Mutating a minibinder against a RidA family protein

The target is a RidA family protein from Eubacteriales.

Target sequence: MEKITKIETVEVAISRNGISQAVRFGNVLFVSGQVGEDIQGNIPKGIEAQVELAIENARRILRAAGSDLDKVLMCRCFLQKQEDFAGMNQVYFKYFGDAKVGPARYTVVAPPVADCYLFEIAMFAVVE

Starting binder sequence: DARDIAIVIQAAFRIERRGASREDIREALRHTEEVLPENPREAKVLRTVRDYLRAVLRGEDPDFEETESVLLEALERLIAARR

Co-folded model of the target and the binder:
């Protein structure tokens, strides 16, 4: 039976309350939703900066697992506001636009839990 | 351990920048007091956060500048050690 393991890096905020940054089962990773906040609690203004930081946080977690952005299967994107969809895509496709097979994606306007978070992204990925 | 130290540092930053309920600040303080330092650098971090959180709970407005400096240095060392 495949084991369930926790992925954790000090480069990204760690939950004291047991929510894992990512969970691995077999060669599949489930990455918790990442927001545009750094480990010092800074939240850059604007959708583009927050998307970049959220994806970089996810990348740090993926790399801690021996994976990377080119191994992502699915992105689940959550926006605070519909008006930020274009700005989100502008940054998103800098990271995923040149992939031979880009990840599956859905995007919804479903506000992250705090008003200051304009964007949240969760990922499913593989480990080679 | 490095995980607990990172959590303690991150909690202090979050409390300073965005605030927290008194209950959350007390819980952060309790956690900070439970962590056992493994070396003098960890001990300094834990004392710094403990003193900061206690001052906040007493209704003081402690200057975060010195606390921030200690915590940033410690955080940078933790990240470097993981590489």
């Amino acid at each position: 039976m495949e084991k369930i393991t926790k992925i954790e890096t000090v480069e990204v905020a760690i939950s004291r309350n047991g929510i894992s940054q990512a969970v691995r089962f077999g060669n599949v990773l489930f990455v918790s939703g990442q927001v545009g906040e750094d480990i010092q609690g800074n939240i850059p203004k604007g959708i583009e900066a927050q998307v970049e930081l959220a994806i970089e946080n996810a990348r740090r977690i993926l790399r801690a697992a021996g994976s990377d952005l080119d191994k992502v299967l699915m992105c689940r994107c959550f926006l605070q506001k519909q008006e930020d969809f274009a700005g989100m895509n502008q940054v998103y496709f800098k990271y995923f636009g040149d992939a031979k097979v880009g990840p599956a994606r859905y995007t919804v306007v479903a506000p992250p839990v705090a008003d200051c978070y304009l964007f949240e992204i969760a990922m499913f990925a593989v480990v080679e | 351990d490095a995980r607990d130290i990172a959590i303690v540092i991150q909690a202090a930053f979050r409390i300073e920048r965005r605030g927290a309920s008194r209950e959350d600040i007390r819980e952060a303080l309790r956690h900070t007091e439970e962590v056992l330092p493994e070396n003098p650098r960890e001990a300094k971090v834990l004392r710094t956060v403990r003193d900061y959180l206690r001052a906040v709970l007493r209704g003081e407005d402690p200057d975060f500048e010195e606390t921030e400096s200690v915590l940033l240095e410690a955080l940078e060392r933790l990240i470097a050690a993981r590489r």

All structures and effects here are computed, so each outcome is a prediction and none is a measurement.

The first mutant is F13K, in the binder's first helix, where the phenylalanine rests against target Q40. When it comes to this mutation, predicted binding gets far worse. The model finds no reliable placement for the binder, perhaps because a thin, charged lysine cannot replace the ring's broad surface.

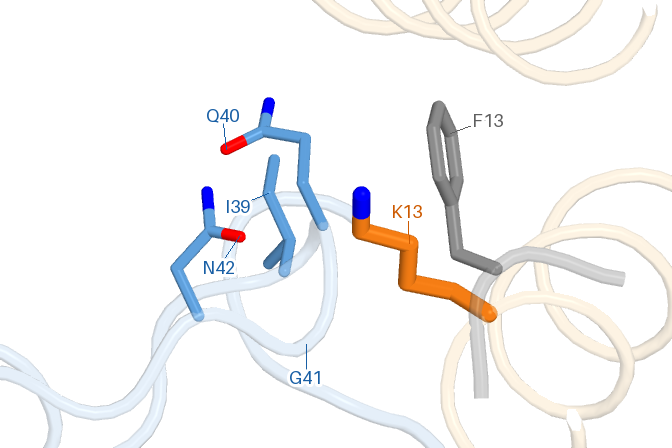
F13K near target I39, Q40, G41 and N42, with the old side chain gray, the new one orange and target residues blue. The close-ups each come from a single predicted structure, whose polar contacts are dashed; the discussion ignores those that don't recur across predictions.

R3H/Q10M also changes helix 1. Binder R3 forms a salt bridge with target E8 and touches I14, while binder Q10 meets target A13 and hydrogen-bonds to the I14 backbone. Once these mutations are made, the modelled interaction is severely undermined. The binder's position becomes uncertain. Histidine is usually uncharged and methionine lacks the amide, so either could be responsible.

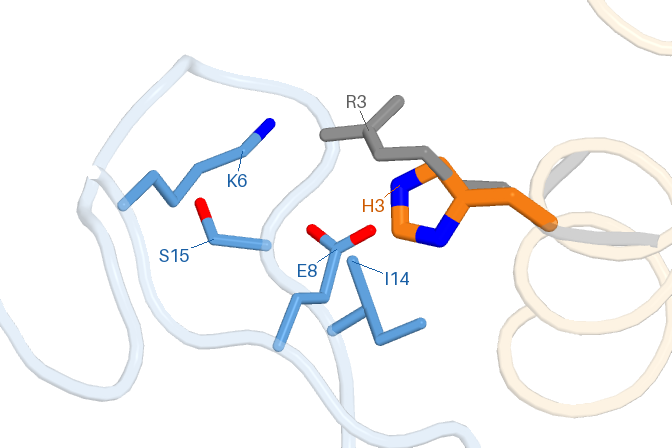
R3H laid onto the earlier design's pose, near target K6, E8, I14 and S15.

In E27S/R82K, the binder gives up a helix 2 glutamate paired with target R16 and a helix 4 arginine lying against target V10. The change leaves predicted affinity about the same. Serine only grazes R16, while the lysine forms a salt bridge with target E11. Loss and gain may cancel, or both may be minor. The starting design remains the current lead.

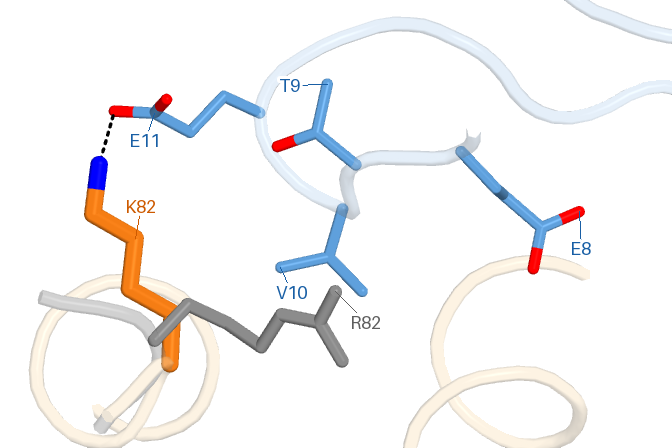
R82K beside target E8, T9, V10 and E11.

A11E/R82Q replaces that same arginine, along with a helix 1 alanine that has no consistent target contact. The pair is predicted to improve binding and becomes the current lead. Binder E11 forms a salt bridge with target R16. Binder Q82 fits against target T9 and V10, hydrogen-bonding to T9 and the V10 backbone. Both additions look useful, but this mutant cannot divide the credit.

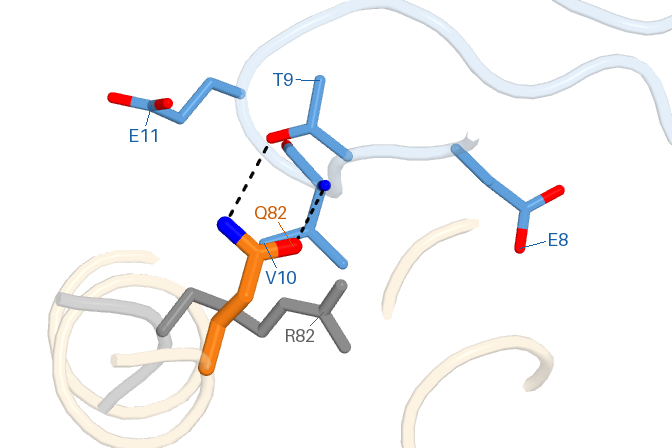
R82Q beside target E8, T9, V10 and E11.

R83K alters the binder's last residue, which pairs with the target's E11. With this mutation, the binder's predicted hold is essentially unchanged, and the current lead stays. The salt bridge disappears, while binder Q10 gains a hydrogen bond to the target's V10 backbone. A charge pair at a flexible chain end may be worth little.

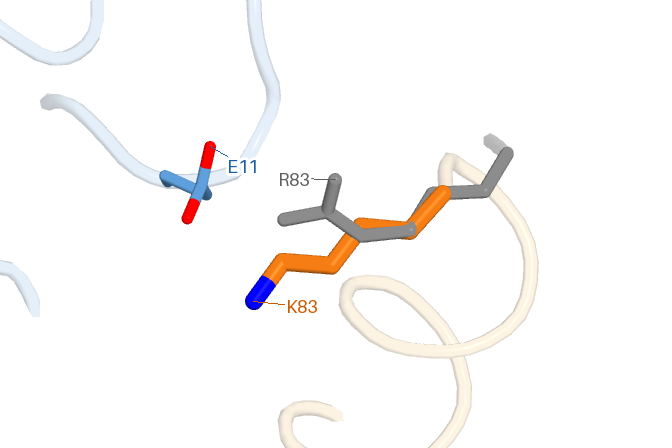
R83K near target E11.

Next is R17F/L78I. Binder R17, in helix 1, hydrogen-bonds to target Q40, its backbone and N42, while binder L78, in helix 4, just brushes target V10. Here predicted binding gets much worse. The isoleucine does settle against V10, but phenylalanine hardly reaches Q40, and binder R3, R18 and Q82 lose contacts too. Losing arginine's hydrogen bonds is the likelier cause, though it is not tested alone.

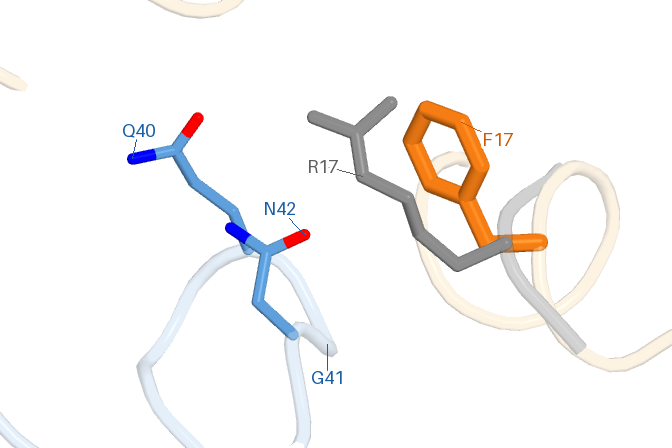
R17F near target Q40, G41 and N42.

E11D/F13W shortens the binder acid paired with target R16 and enlarges the ring against target Q40. Once both are made, the modelled interaction is roughly preserved, and the current lead is kept. Aspartate still reaches R16 and tryptophan still covers Q40, although binder L72 and R83 lose their contacts. Keeping the charge and the aromatic face seems to be enough.

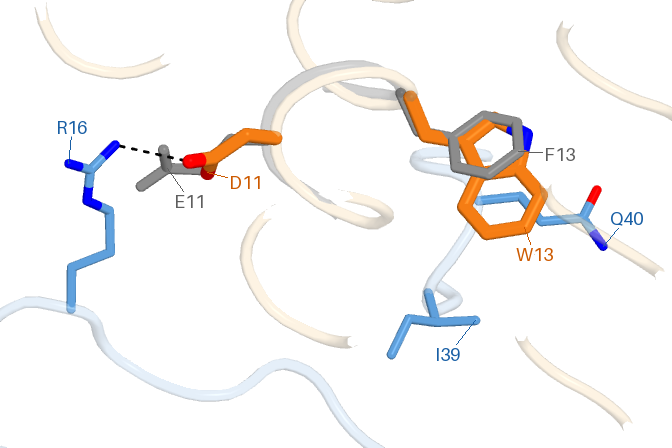
F13W and E11D with target R16, I39 and Q40.

Q82M swaps out the binder glutamine that hydrogen-bonds to target T9 and the V10 backbone. This change lowers predicted affinity and is dropped. Methionine still touches V10 but makes neither bond, and binder R17 loses a hydrogen bond to target Q40. Since the two side chains are similar in size, glutamine's amide is probably what suits this loop.

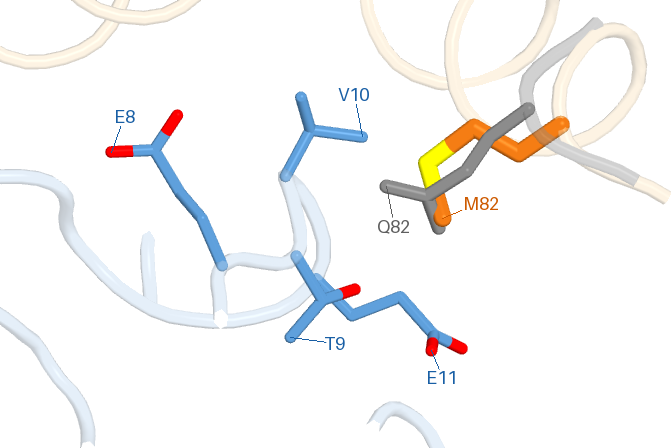
Q82M beside target E8, T9, V10 and E11.

E11D/R18N again shortens the binder's partner for target R16. It also replaces a helix 1 arginine that pairs with target E37, touches I43 and hydrogen-bonds to Y117. The pair probably makes little difference to predicted binding, so the current lead stands. Aspartate keeps its salt bridge, and asparagine hydrogen-bonds to target E37 and the G41 backbone, which may make up for the arginine.

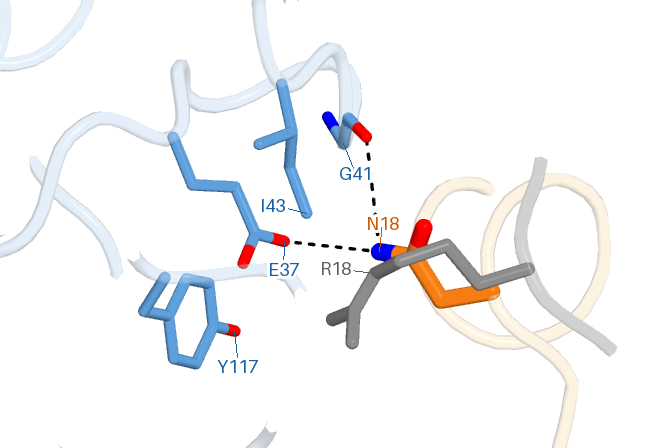
R18N among target E37, G41, I43 and Y117.

Q10R/R17P changes the binder glutamine that touches target A13 and I39 and bonds to the I14 backbone, plus the arginine bonded to target Q40 and N42. With these mutations, the predicted hold loosens drastically. No dependable complex emerges. Proline removes those arginine bonds and tends to disrupt helices, while arginine may be too bulky for position 10.

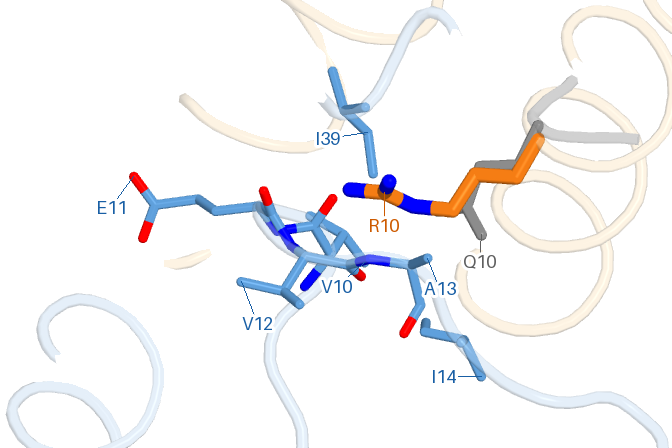
Q10R laid onto the earlier design's pose, near target V10, E11, V12, A13, I14 and I39.

L75P/Q82K falls in helix 4, where binder L75 leans on target I39 and binder Q82 bonds to target T9 and V10. For this mutant, predicted binding gets far worse. The model cannot settle on a bound arrangement. Lysine at 82 was tolerated earlier, so suspicion falls on proline distorting the helix, though losing glutamine's bonds may add to the damage.

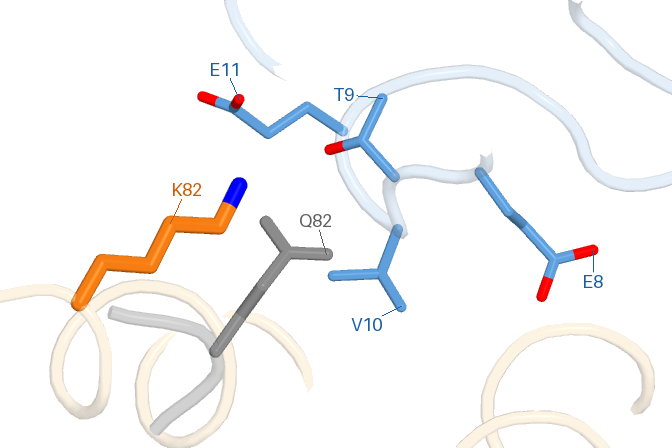
Q82K laid onto the earlier design's pose, near target E8, T9, V10 and E11.

Q10N/L72K shortens the binder amide bonded to the target's I14 backbone and replaces a helix 4 leucine touching target Q40. Once these are made, the modelled interaction is strengthened, giving a new current lead. Asparagine keeps the A13 contact and bonds to the target backbone at both I14 and I39, while lysine still lies along Q40. The shorter amide may fit better between these loops, but the lysine could also contribute.

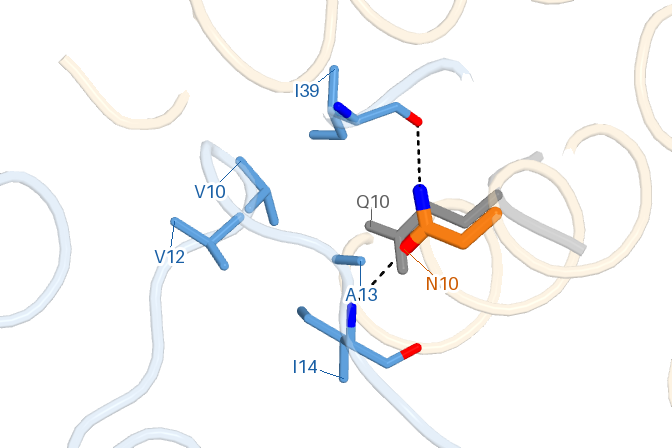
Q10N among target V10, V12, A13, I14 and I39.

A28W/L78N alters two binder residues on the fringe: A28, in helix 2, skims target R16, and L78 skims target V10. The change sharply decreases predicted affinity. The binder has no trustworthy placement, and such faint original contacts do not explain why. Crowding by tryptophan or a weakened helix 4 are possibilities.

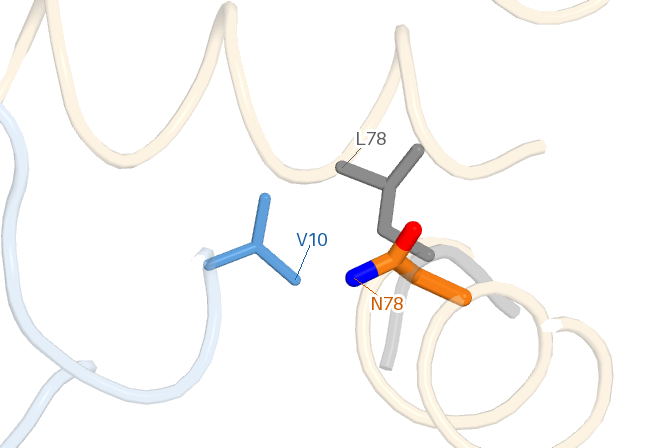
L78N laid onto the earlier design's pose, near target V10.

A6L/N10L puts two leucines in helix 1, where binder A6 sits against target V10 and binder N10 bonds to the target's I14 and I39 backbone. The pair is predicted to impair binding badly. The modelled complex is unreliable. Leucine's side chain cannot make asparagine's hydrogen bonds, and it may not fit the space at position 6.

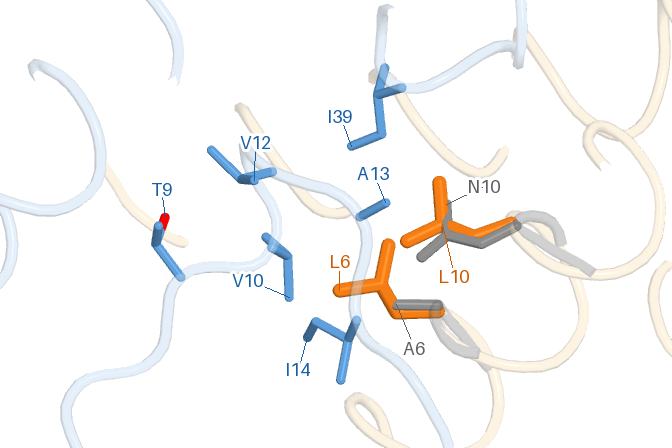
N10L and A6L laid onto the earlier design's pose, near target T9, V10, V12, A13, I14 and I39.

L75Q replaces the binder leucine resting on target I39. With this mutation, the predicted hold tightens, and the mutant becomes the current lead. Glutamine keeps that contact and adds hydrogen bonds to the target's I39 backbone and Q40, while binder L78 moves against target V10. The amide probably satisfies polar groups that leucine could only sit beside.

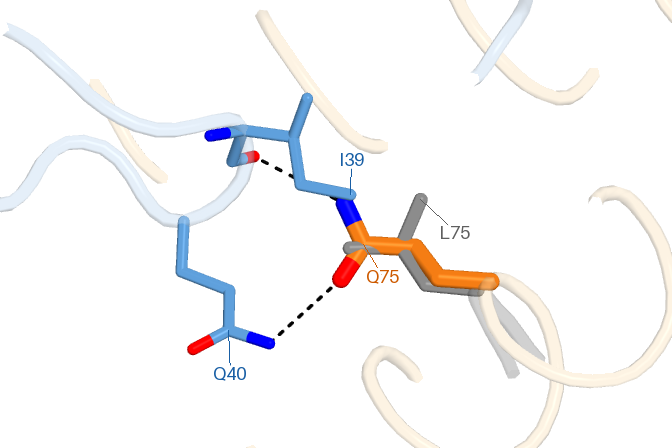
L75Q beside target I39 and Q40.

F13T returns to the binder ring over target Q40. When it comes to threonine, predicted binding gets far worse. It still touches Q40, but binder N10 loses its bond to the target's I39 backbone, R14 its salt bridge with target E37, and R18 its contact with target I43. Alongside the lysine and tryptophan mutants, this suggests that a large ring helps seat the whole helix.

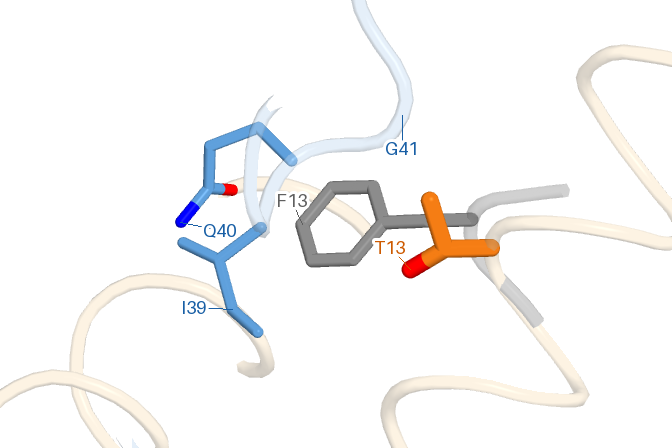
F13T near target I39, Q40 and G41.

The best design overall carries Q10N/A11E/L72K/L75Q/R82Q. Its modelled interface is confident, and it is predicted to bind far better than the starting design.

Final binder sequence: DARDIAIVINEAFRIERRGASREDIREALRHTEEVLPENPREAKVLRTVRDYLRAVLRGEDPDFEETESVLKEAQERLIAAQR

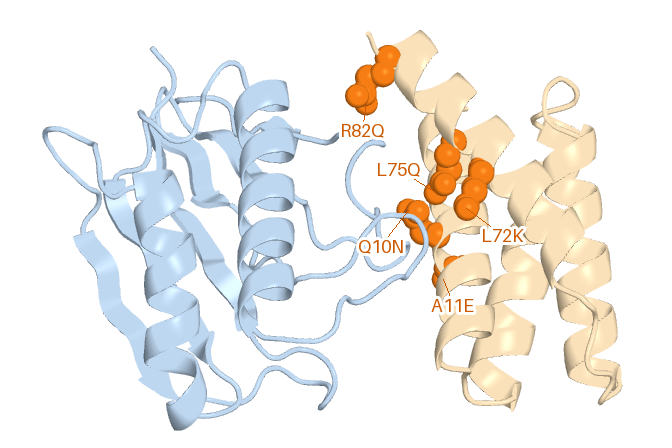
The final complex, with the target pale blue, the binder pale orange and side chains that differ from the start as orange spheres.

The predictions favor a binder whose first and fourth helices meet the target's loops around T9 to R16 and E37 to I43. Amides suit the exposed backbone there: asparagine at binder position 10 for target I14 and I39, glutamine at 75 for I39 and Q40, and glutamine at 82 for T9 and V10. The glutamines are supported by single mutations, while the asparagine's case rests on a double mutant.

The models also favor a large aromatic at binder position 13 against target Q40, and an acid of either length at 11 facing target R16. Arginine at 17 for target Q40 and N42 appears worth keeping, as do the arginines at 3 and 14 facing target E8 and E37, though 14 is never varied. Binder positions 18, 27 and 83 look more forgiving.

The predictions argue against lysine or threonine at 13 and methionine at 82. With less certainty, since these changes come in pairs, they also disfavor proline in the contact helices, long or greasy replacements at 10, and added bulk at 6 or 28.